Interviewer: The target is a putative restriction endonuclease from Eubacterium: MTQVIRLEQGECTQCPEGNCELINGVVYEKAALDDKGVGAVRYLHAAYSKFRLAHRPLDKVADPQAELVLPQLENTILKPEIAVTVNGMEFPQWVVEFADDNNEEISYLLKPALYRDAGVTEYWVIDPDREVILIYSFERSGLVPLIIEGPQRIRVSIYKNFFLSYSDFFKYRGERK

The starting design is a 65-residue minibinder: QNYTPEEQAIIDEAEAVFNMHVYIVEKHGKHPGALEILERAFAQFKNKAAAEIAIEMFKEYLAAQ

Predicted starting complex, target first:
Amino acid sequence: MTQVIRLEQGECTQCPEGNCELINGVVYEKAALDDKGVGAVRYLHAAYSKFRLAHRPLDKVADPQAELVLPQLENTILKPEIAVTVNGMEFPQWVVEFADDNNEEISYLLKPALYRDAGVTEYWVIDPDREVILIYSFERSGLVPLIIEGPQRIRVSIYKNFFLSYSDFFKYRGERK
Amino acid sequence: QNYTPEEQAIIDEAEAVFNMHVYIVEKHGKHPGALEILERAFAQFKNKAAAEIAIEMFKEYLAAQ
Repeated sequence: MTQVIRLEQGECTQCPEGNCELINGVVYEKAALDDKGVGAVRYLHAAYSKFRLAHRPLDKVADPQAELVLPQLENTILKPEIAVTVNGMEFPQWVVEFADDNNEEISYLLKPALYRDAGVTEYWVIDPDREVILIYSFERSGLVPLIIEGPQRIRVSIYKNFFLSYSDFFKYRGERK
Repeated sequence: QNYTPEEQAIIDEAEAVFNMHVYIVEKHGKHPGALEILERAFAQFKNKAAAEIAIEMFKEYLAAQ
């Protein structure tokens, strides 16, 4: 059963331990990724780590479970899969989240607006079960994403020369060790 | 009548949010309480005018199903 999202003001000021996020003081439990999701995460991290070390060693990437406090909303702490801060900037410019099967409306509707309002430049939602990637380039297109549903190379727009592959995100299900 | 750039930006944001909600319903299936969730999410938006328009558009979409 899909759980109804509750965005009421809550009393929580810190995220509890576990796979959860805090939005306006309300705790939301995130679904664990299955093998498809784990494979996509591994590809993402390996590809970015290689690019960053070779070409952008001064850019910062948060740890995968690192808390990201959103400044524009009280008691709001998210845990994106990637949060990249370009050298010299004080807030992440590229953020990637994987769709949360427990809270789809949060993943697809609320978080784009939250990250846009926080000042993120480019935001991705990756849905491994549906093999879809939504890409928001907020300055260029506001809340209208590019929806990627098939094989192609995808440039990460904060960089001129960093490309990711739709096929590599989704072809490694169960094959990676 | 033509809208000012500010008014057009409000409309564009409302349409973007509405279209994404429709995409979810059509691709993922209708969820109980989707309208209530949308309304609660927009309580946190800075752009209240866009939120109100998007909610009304979604109500019309639901009524037409």

Where do they meet?

Designer: The binder's first helix lies across a hydrophobic patch formed by the target's Tyr108, Leu109, Leu134, Leu143 and Pro145. Its second helix and the following loop reach target Glu105, Leu110 and Ala113, while target Glu104, Arg116, Arg130 and Glu149 add a charged rim. All structures and binding effects here are computed predictions, not measurements.

Interviewer: Each design is compared with the best so far, the template. What does Ala16→Met do in the binder's first helix?

Designer: It scores far below the starting design. Alanine rests against target Leu143, whereas with methionine the binder cannot be placed reliably. There may be room only for a small side chain.

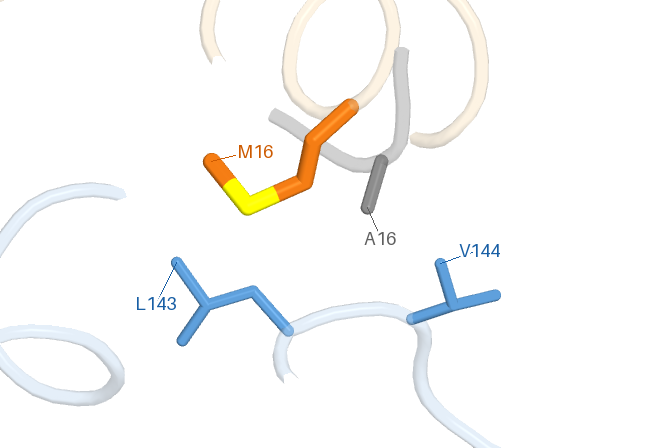
Ala16→Met near target Leu143 and Val144, with the old side chain gray, the new one orange and target residues blue. The close-ups each come from a single predicted structure, whose polar contacts are dashed; the description keeps to bonds found in a majority of the models.

Interviewer: And Ala41→Arg, in the second helix?

Designer: The calculation strongly disfavors it. Alanine only grazes target Leu110, and arginine leaves the binding arrangement uncertain. A long, charged side chain probably fits poorly beside that hydrophobic surface.

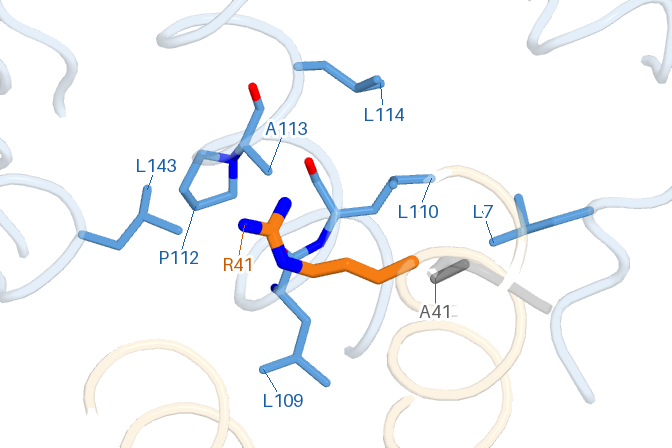
Ala41→Arg laid onto the template's pose, near target Leu109, Leu110 and Ala113.

Interviewer: What about Ile37→Arg, one turn earlier?

Designer: It is predicted to improve binding greatly, and becomes the template. Isoleucine lies against target Glu105 without answering its charge. Arginine keeps that contact and adds a salt bridge, the likely source of the gain. The binder's His21 and Ala41 now meet Glu105 too.

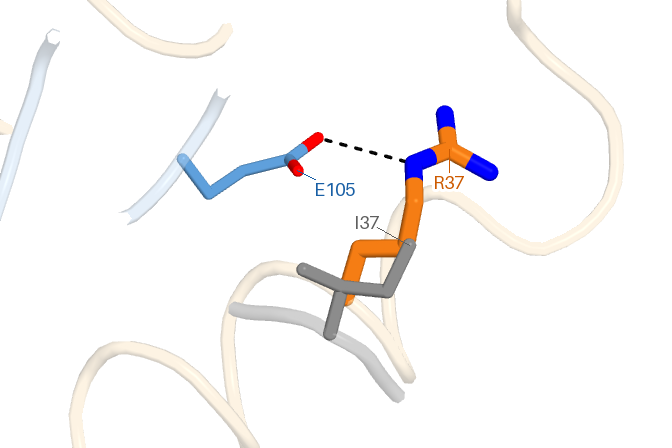
Ile37→Arg beside target Glu105, with the old binder laid onto the new pose.

Interviewer: How does Met20→Thr fare, in the first helix?

Designer: It is far inferior by the score. Methionine spans target Tyr108, Leu109, Leu134 and Pro145. Threonine retains only Pro145, and the binder shifts, suggesting that this short, polar side chain cannot fill the patch.

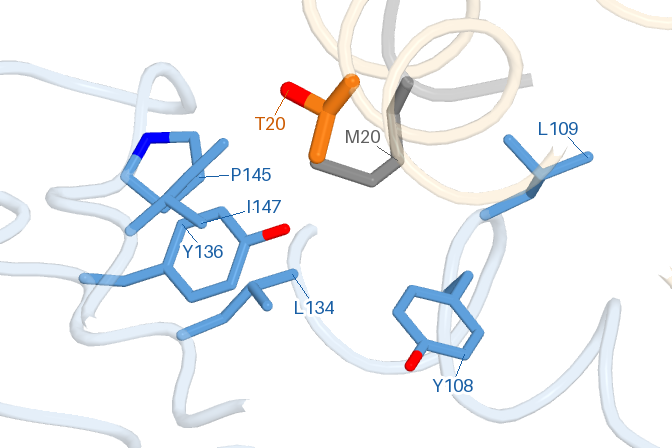
Met20→Thr among target Tyr108, Leu109, Leu134 and Pro145.

Interviewer: And Phe45→Tyr, in the loop after the second helix?

Designer: That scores above the template and is carried forward. In the template, phenylalanine touches target Ala113, while tyrosine reaches Leu110 as well. The ring may sit more snugly, though its new hydroxyl has no evident hydrogen-bond partner.

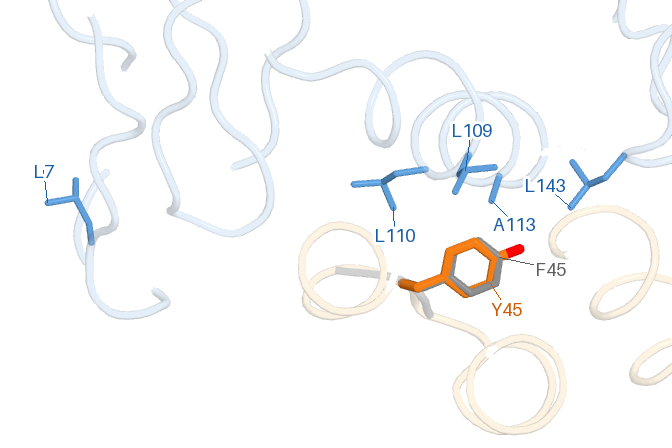
Phe45→Tyr near target Leu110 and Ala113.

Interviewer: What happens with Arg40→Asn, in the second helix?

Designer: It scores about level, so the template stays. Neither side chain holds a lasting contact with the target, which probably explains the tolerance.

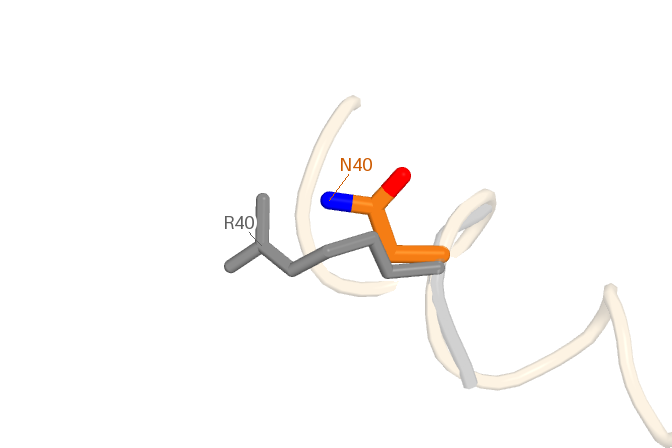
Arg40→Asn, with no target residue close enough to draw.

Interviewer: And the loop substitution Lys46→Pro?

Designer: Predicted binding is essentially unchanged, and it is not kept. Lysine skims target Gln72 and Asp117, while proline settles against Ala113 and Leu114. Binder Phe42 gains contact with target Leu109 as binder Val17 loses it, so gains and losses may cancel.

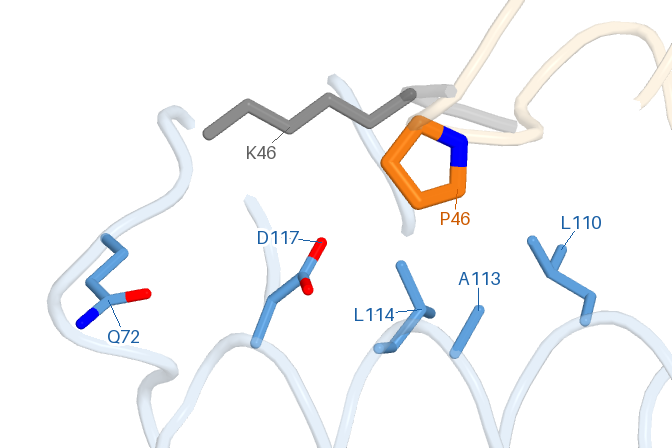
Lys46→Pro near target Gln72, Ala113, Leu114 and Asp117.

Interviewer: What does Met20→Ile do?

Designer: The calculation has no real preference, and methionine stays. Isoleucine covers the same target residues: Tyr108, Leu109, Leu134 and Pro145. It branches like threonine, so threonine's problem is more likely its size or polarity.

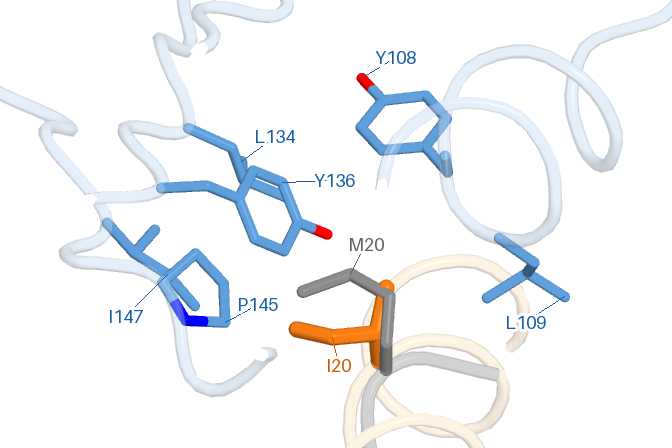
Met20→Ile among target Tyr108, Leu109, Leu134 and Pro145.

Interviewer: How about Glu13→Trp, in the first helix?

Designer: It is predicted to destabilize the complex. Glutamate touches target Leu143 and forms a salt bridge with Arg116. Tryptophan keeps Leu143 and adds Ala113, but that extra nonpolar contact apparently cannot replace the charge pair.

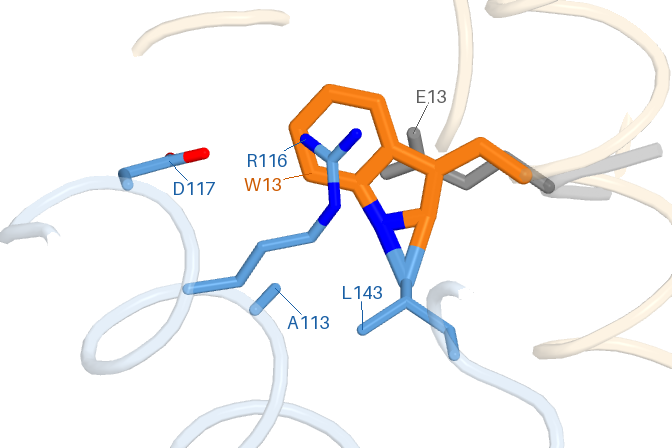
Glu13→Trp near target Ala113, Arg116 and Leu143.

Interviewer: What of Ala16→Glu, Tyr45→Val and Lys46→Leu together?

Designer: This design scores far below the template. Position 16 moves from target Leu143 to Val144, valine adds target Leu109 to tyrosine's contacts, and the backbone at 46 hydrogen-bonds to target Arg6. The binder shifts, and its Glu13 loses the salt bridge to target Arg116. That loss may matter, but no single substitution can be blamed.

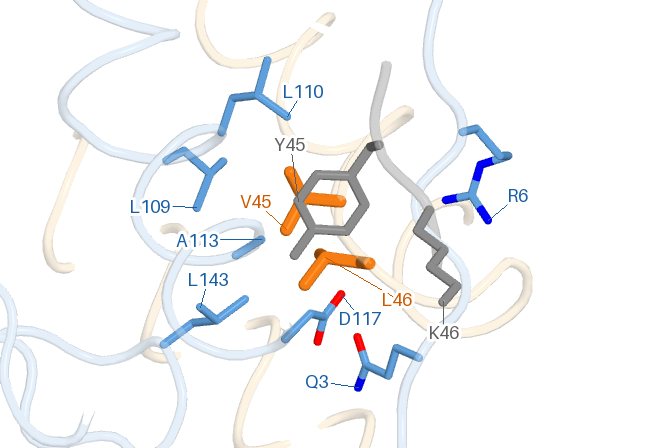
Tyr45→Val and Lys46→Leu near target Arg6, Leu109, Leu110 and Ala113.

Interviewer: And Glu13→Leu with Lys27→His and Ala43→Glu?

Designer: The combination is heavily disfavored by the calculation, and no dependable placement emerges. It removes the charges with which Glu13 and Lys27 pair with target Arg116 and Glu149, a plausible cause. Ala43 makes only glancing contact with target Arg6, but its replacement could also contribute.

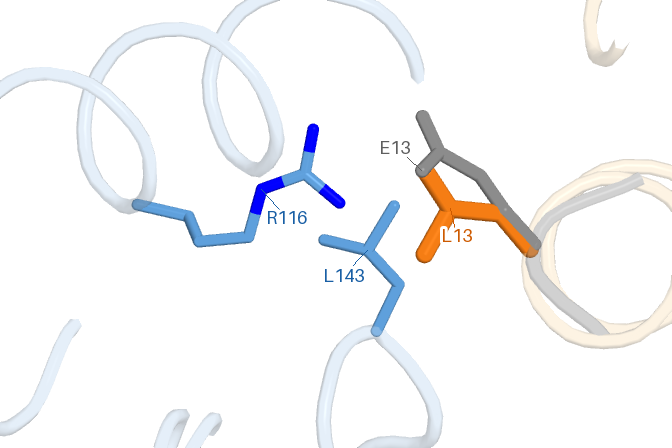
Glu13→Leu laid onto the template's pose, beside target Arg116 and Leu143.

Interviewer: What about Pro32→Glu, Arg40→Asn and Lys46→Pro?

Designer: Together they are predicted to stabilize the complex, and all three enter the template. Loop position 32 has no persistent target contact before or after, Asn40 just brushes target Tyr28, and Pro46 again meets target Ala113 and Leu114. Elsewhere, binder Lys30 gains a salt bridge to target Glu105. The substitutions at 40 and 46 are each neutral alone, so the gain could come from Glu32 or from the combination.

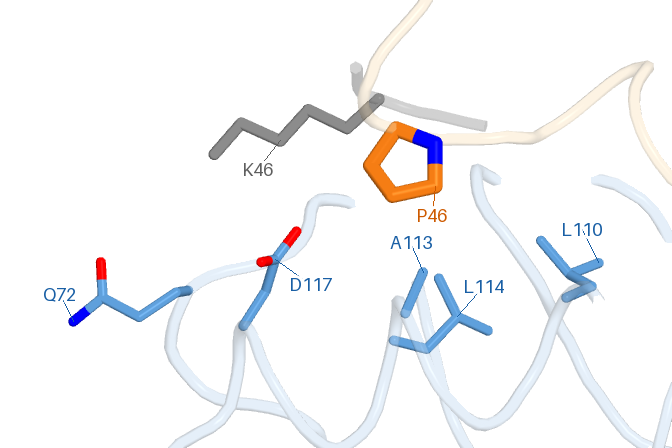
Lys46→Pro near target Leu110, Ala113 and Leu114.

Interviewer: How does Glu13→Gln compare?

Designer: It is inferior by the score. Glutamine keeps the contact with target Leu143, but the salt bridge to Arg116 becomes a hydrogen bond. With the shape nearly unchanged, this points to the charge itself.

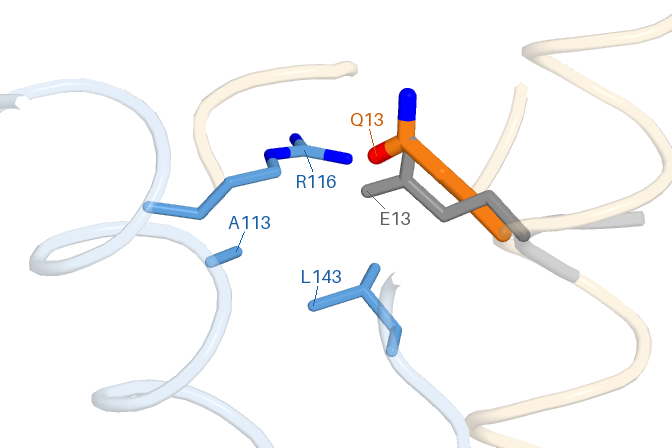
Glu13→Gln beside target Arg116 and Leu143.

Interviewer: And Met20→Ile, His28→Arg and Asn40→Glu?

Designer: They are predicted to impair binding. Isoleucine preserves methionine's contacts, and Glu40 stays clear of the target. Arg28 turns histidine's hydrogen bond with target Glu104 into a salt bridge, but gives up Tyr108 and brings positive charge close to Arg130. Binder Lys30 also loses its bridges to target Glu104 and Glu105. These costs may outweigh the new pair, though Arg28's effect is not isolated.

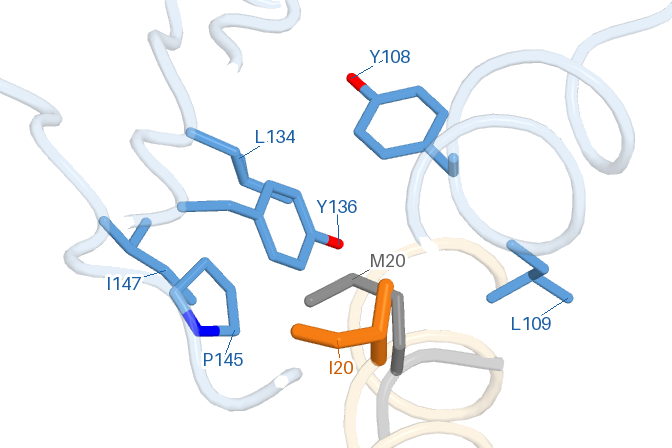
Met20→Ile near target Tyr108, Leu109, Leu134 and Pro145.

Interviewer: What does Glu13→Leu do alone?

Designer: It scores far below the template. Leucine still touches target Leu143 but offers Arg116 neither a charge nor a hydrogen bond, which may explain a larger drop than glutamine's.

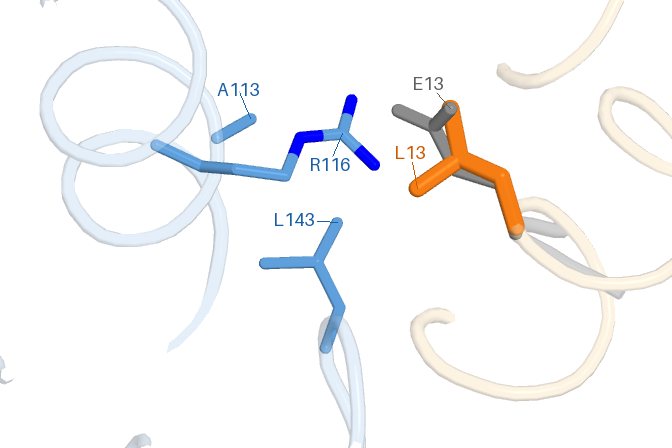
Glu13→Leu near target Ala113, Arg116 and Leu143.

Interviewer: How about His21→Phe, Arg37→Lys and Tyr45→Leu?

Designer: That design is much inferior by the score. Phe21 keeps target Leu109 but loses Glu105, and Leu45 keeps target Leu110 but loses Ala113. Lys37, although still positive, scarcely reaches Glu105 and forms no salt bridge. Any of these losses could contribute.

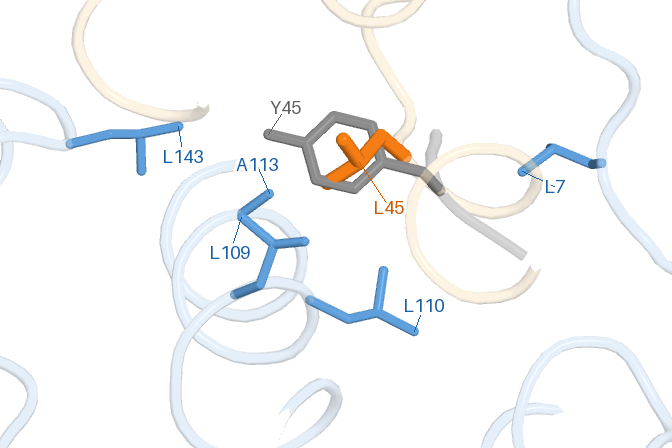
Tyr45→Leu near target Leu110 and Ala113.

Interviewer: And Met20→Tyr?

Designer: It is predicted to impair binding severely. Tyrosine keeps most of methionine's partners but trades target Leu109 for Ile147. Neighboring binder Ile24 loses target Glu105, Tyr108 and Leu109, so the rigid ring seems to disrupt the packing around it.

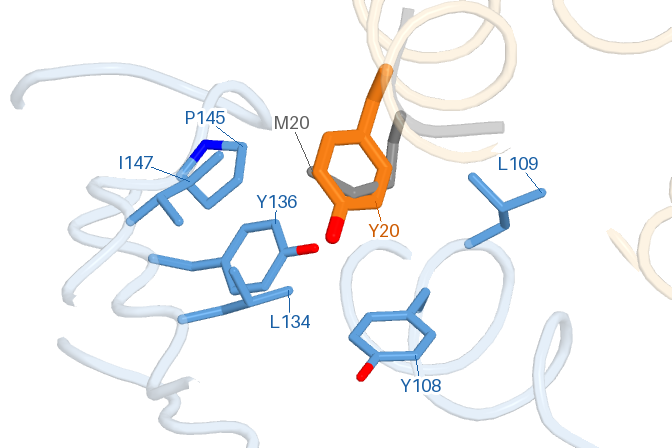
Met20→Tyr among target Tyr108, Leu109, Leu134, Pro145 and Ile147.

Interviewer: What about Lys30→His, Arg37→Tyr and Ala41→Asn?

Designer: The calculation disfavors them strongly. His30 loses lysine's salt bridges to target Glu104 and Glu105 and its hydrogen bond to the Asp101 backbone. Tyr37 touches Glu105 without pairing with its charge, and position 41 exchanges Glu105 contact for a hydrogen bond to target Arg6. Removing both positive charges from this acidic patch is a likely cause, although the effects cannot be separated.

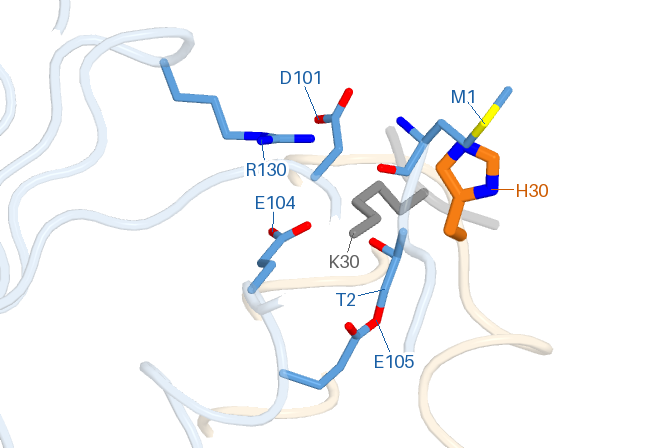
Lys30→His near target Asp101, Glu104 and Glu105.

Interviewer: Which design comes out best overall?

Designer: The one carrying Pro32→Glu, Ile37→Arg, Arg40→Asn, Phe45→Tyr and Lys46→Pro. It scores far above the start, with a confidently predicted interface: QNYTPEEQAIIDEAEAVFNMHVYIVEKHGKHEGALERLENAFAQYPNKAAAEIAIEMFKEYLAAQ

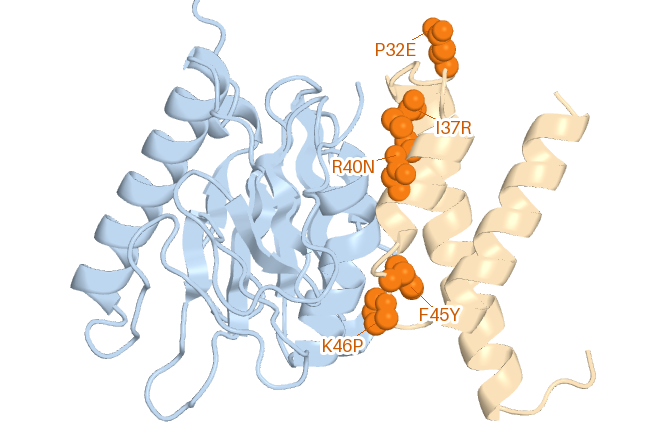
The final complex, with the target pale blue, the binder pale orange and side chains that differ from the start as orange spheres.

Interviewer: So what does this target want from a binder?

Designer: The predictions favor a closely fitted hydrophobic center flanked by complementary charges. Binder position 20 suits methionine or isoleucine against target Tyr108, Leu109, Leu134 and Pro145, with binder Ile24 alongside. Tyrosine at 45 suits target Leu110 and Ala113. At the rim, the clearest preferences are glutamate at 13 for target Arg116 and arginine at 37 for target Glu105. Lysine at 30 probably helps at the same acidic patch, while positions 40 and 46 tolerate some change.

The predictions argue against methionine or arginine replacing the small alanines at 16 and 41, respectively, against a short polar or bulky aromatic residue at 20, and against giving up the salt bridge at 13, even for extra hydrophobic contact.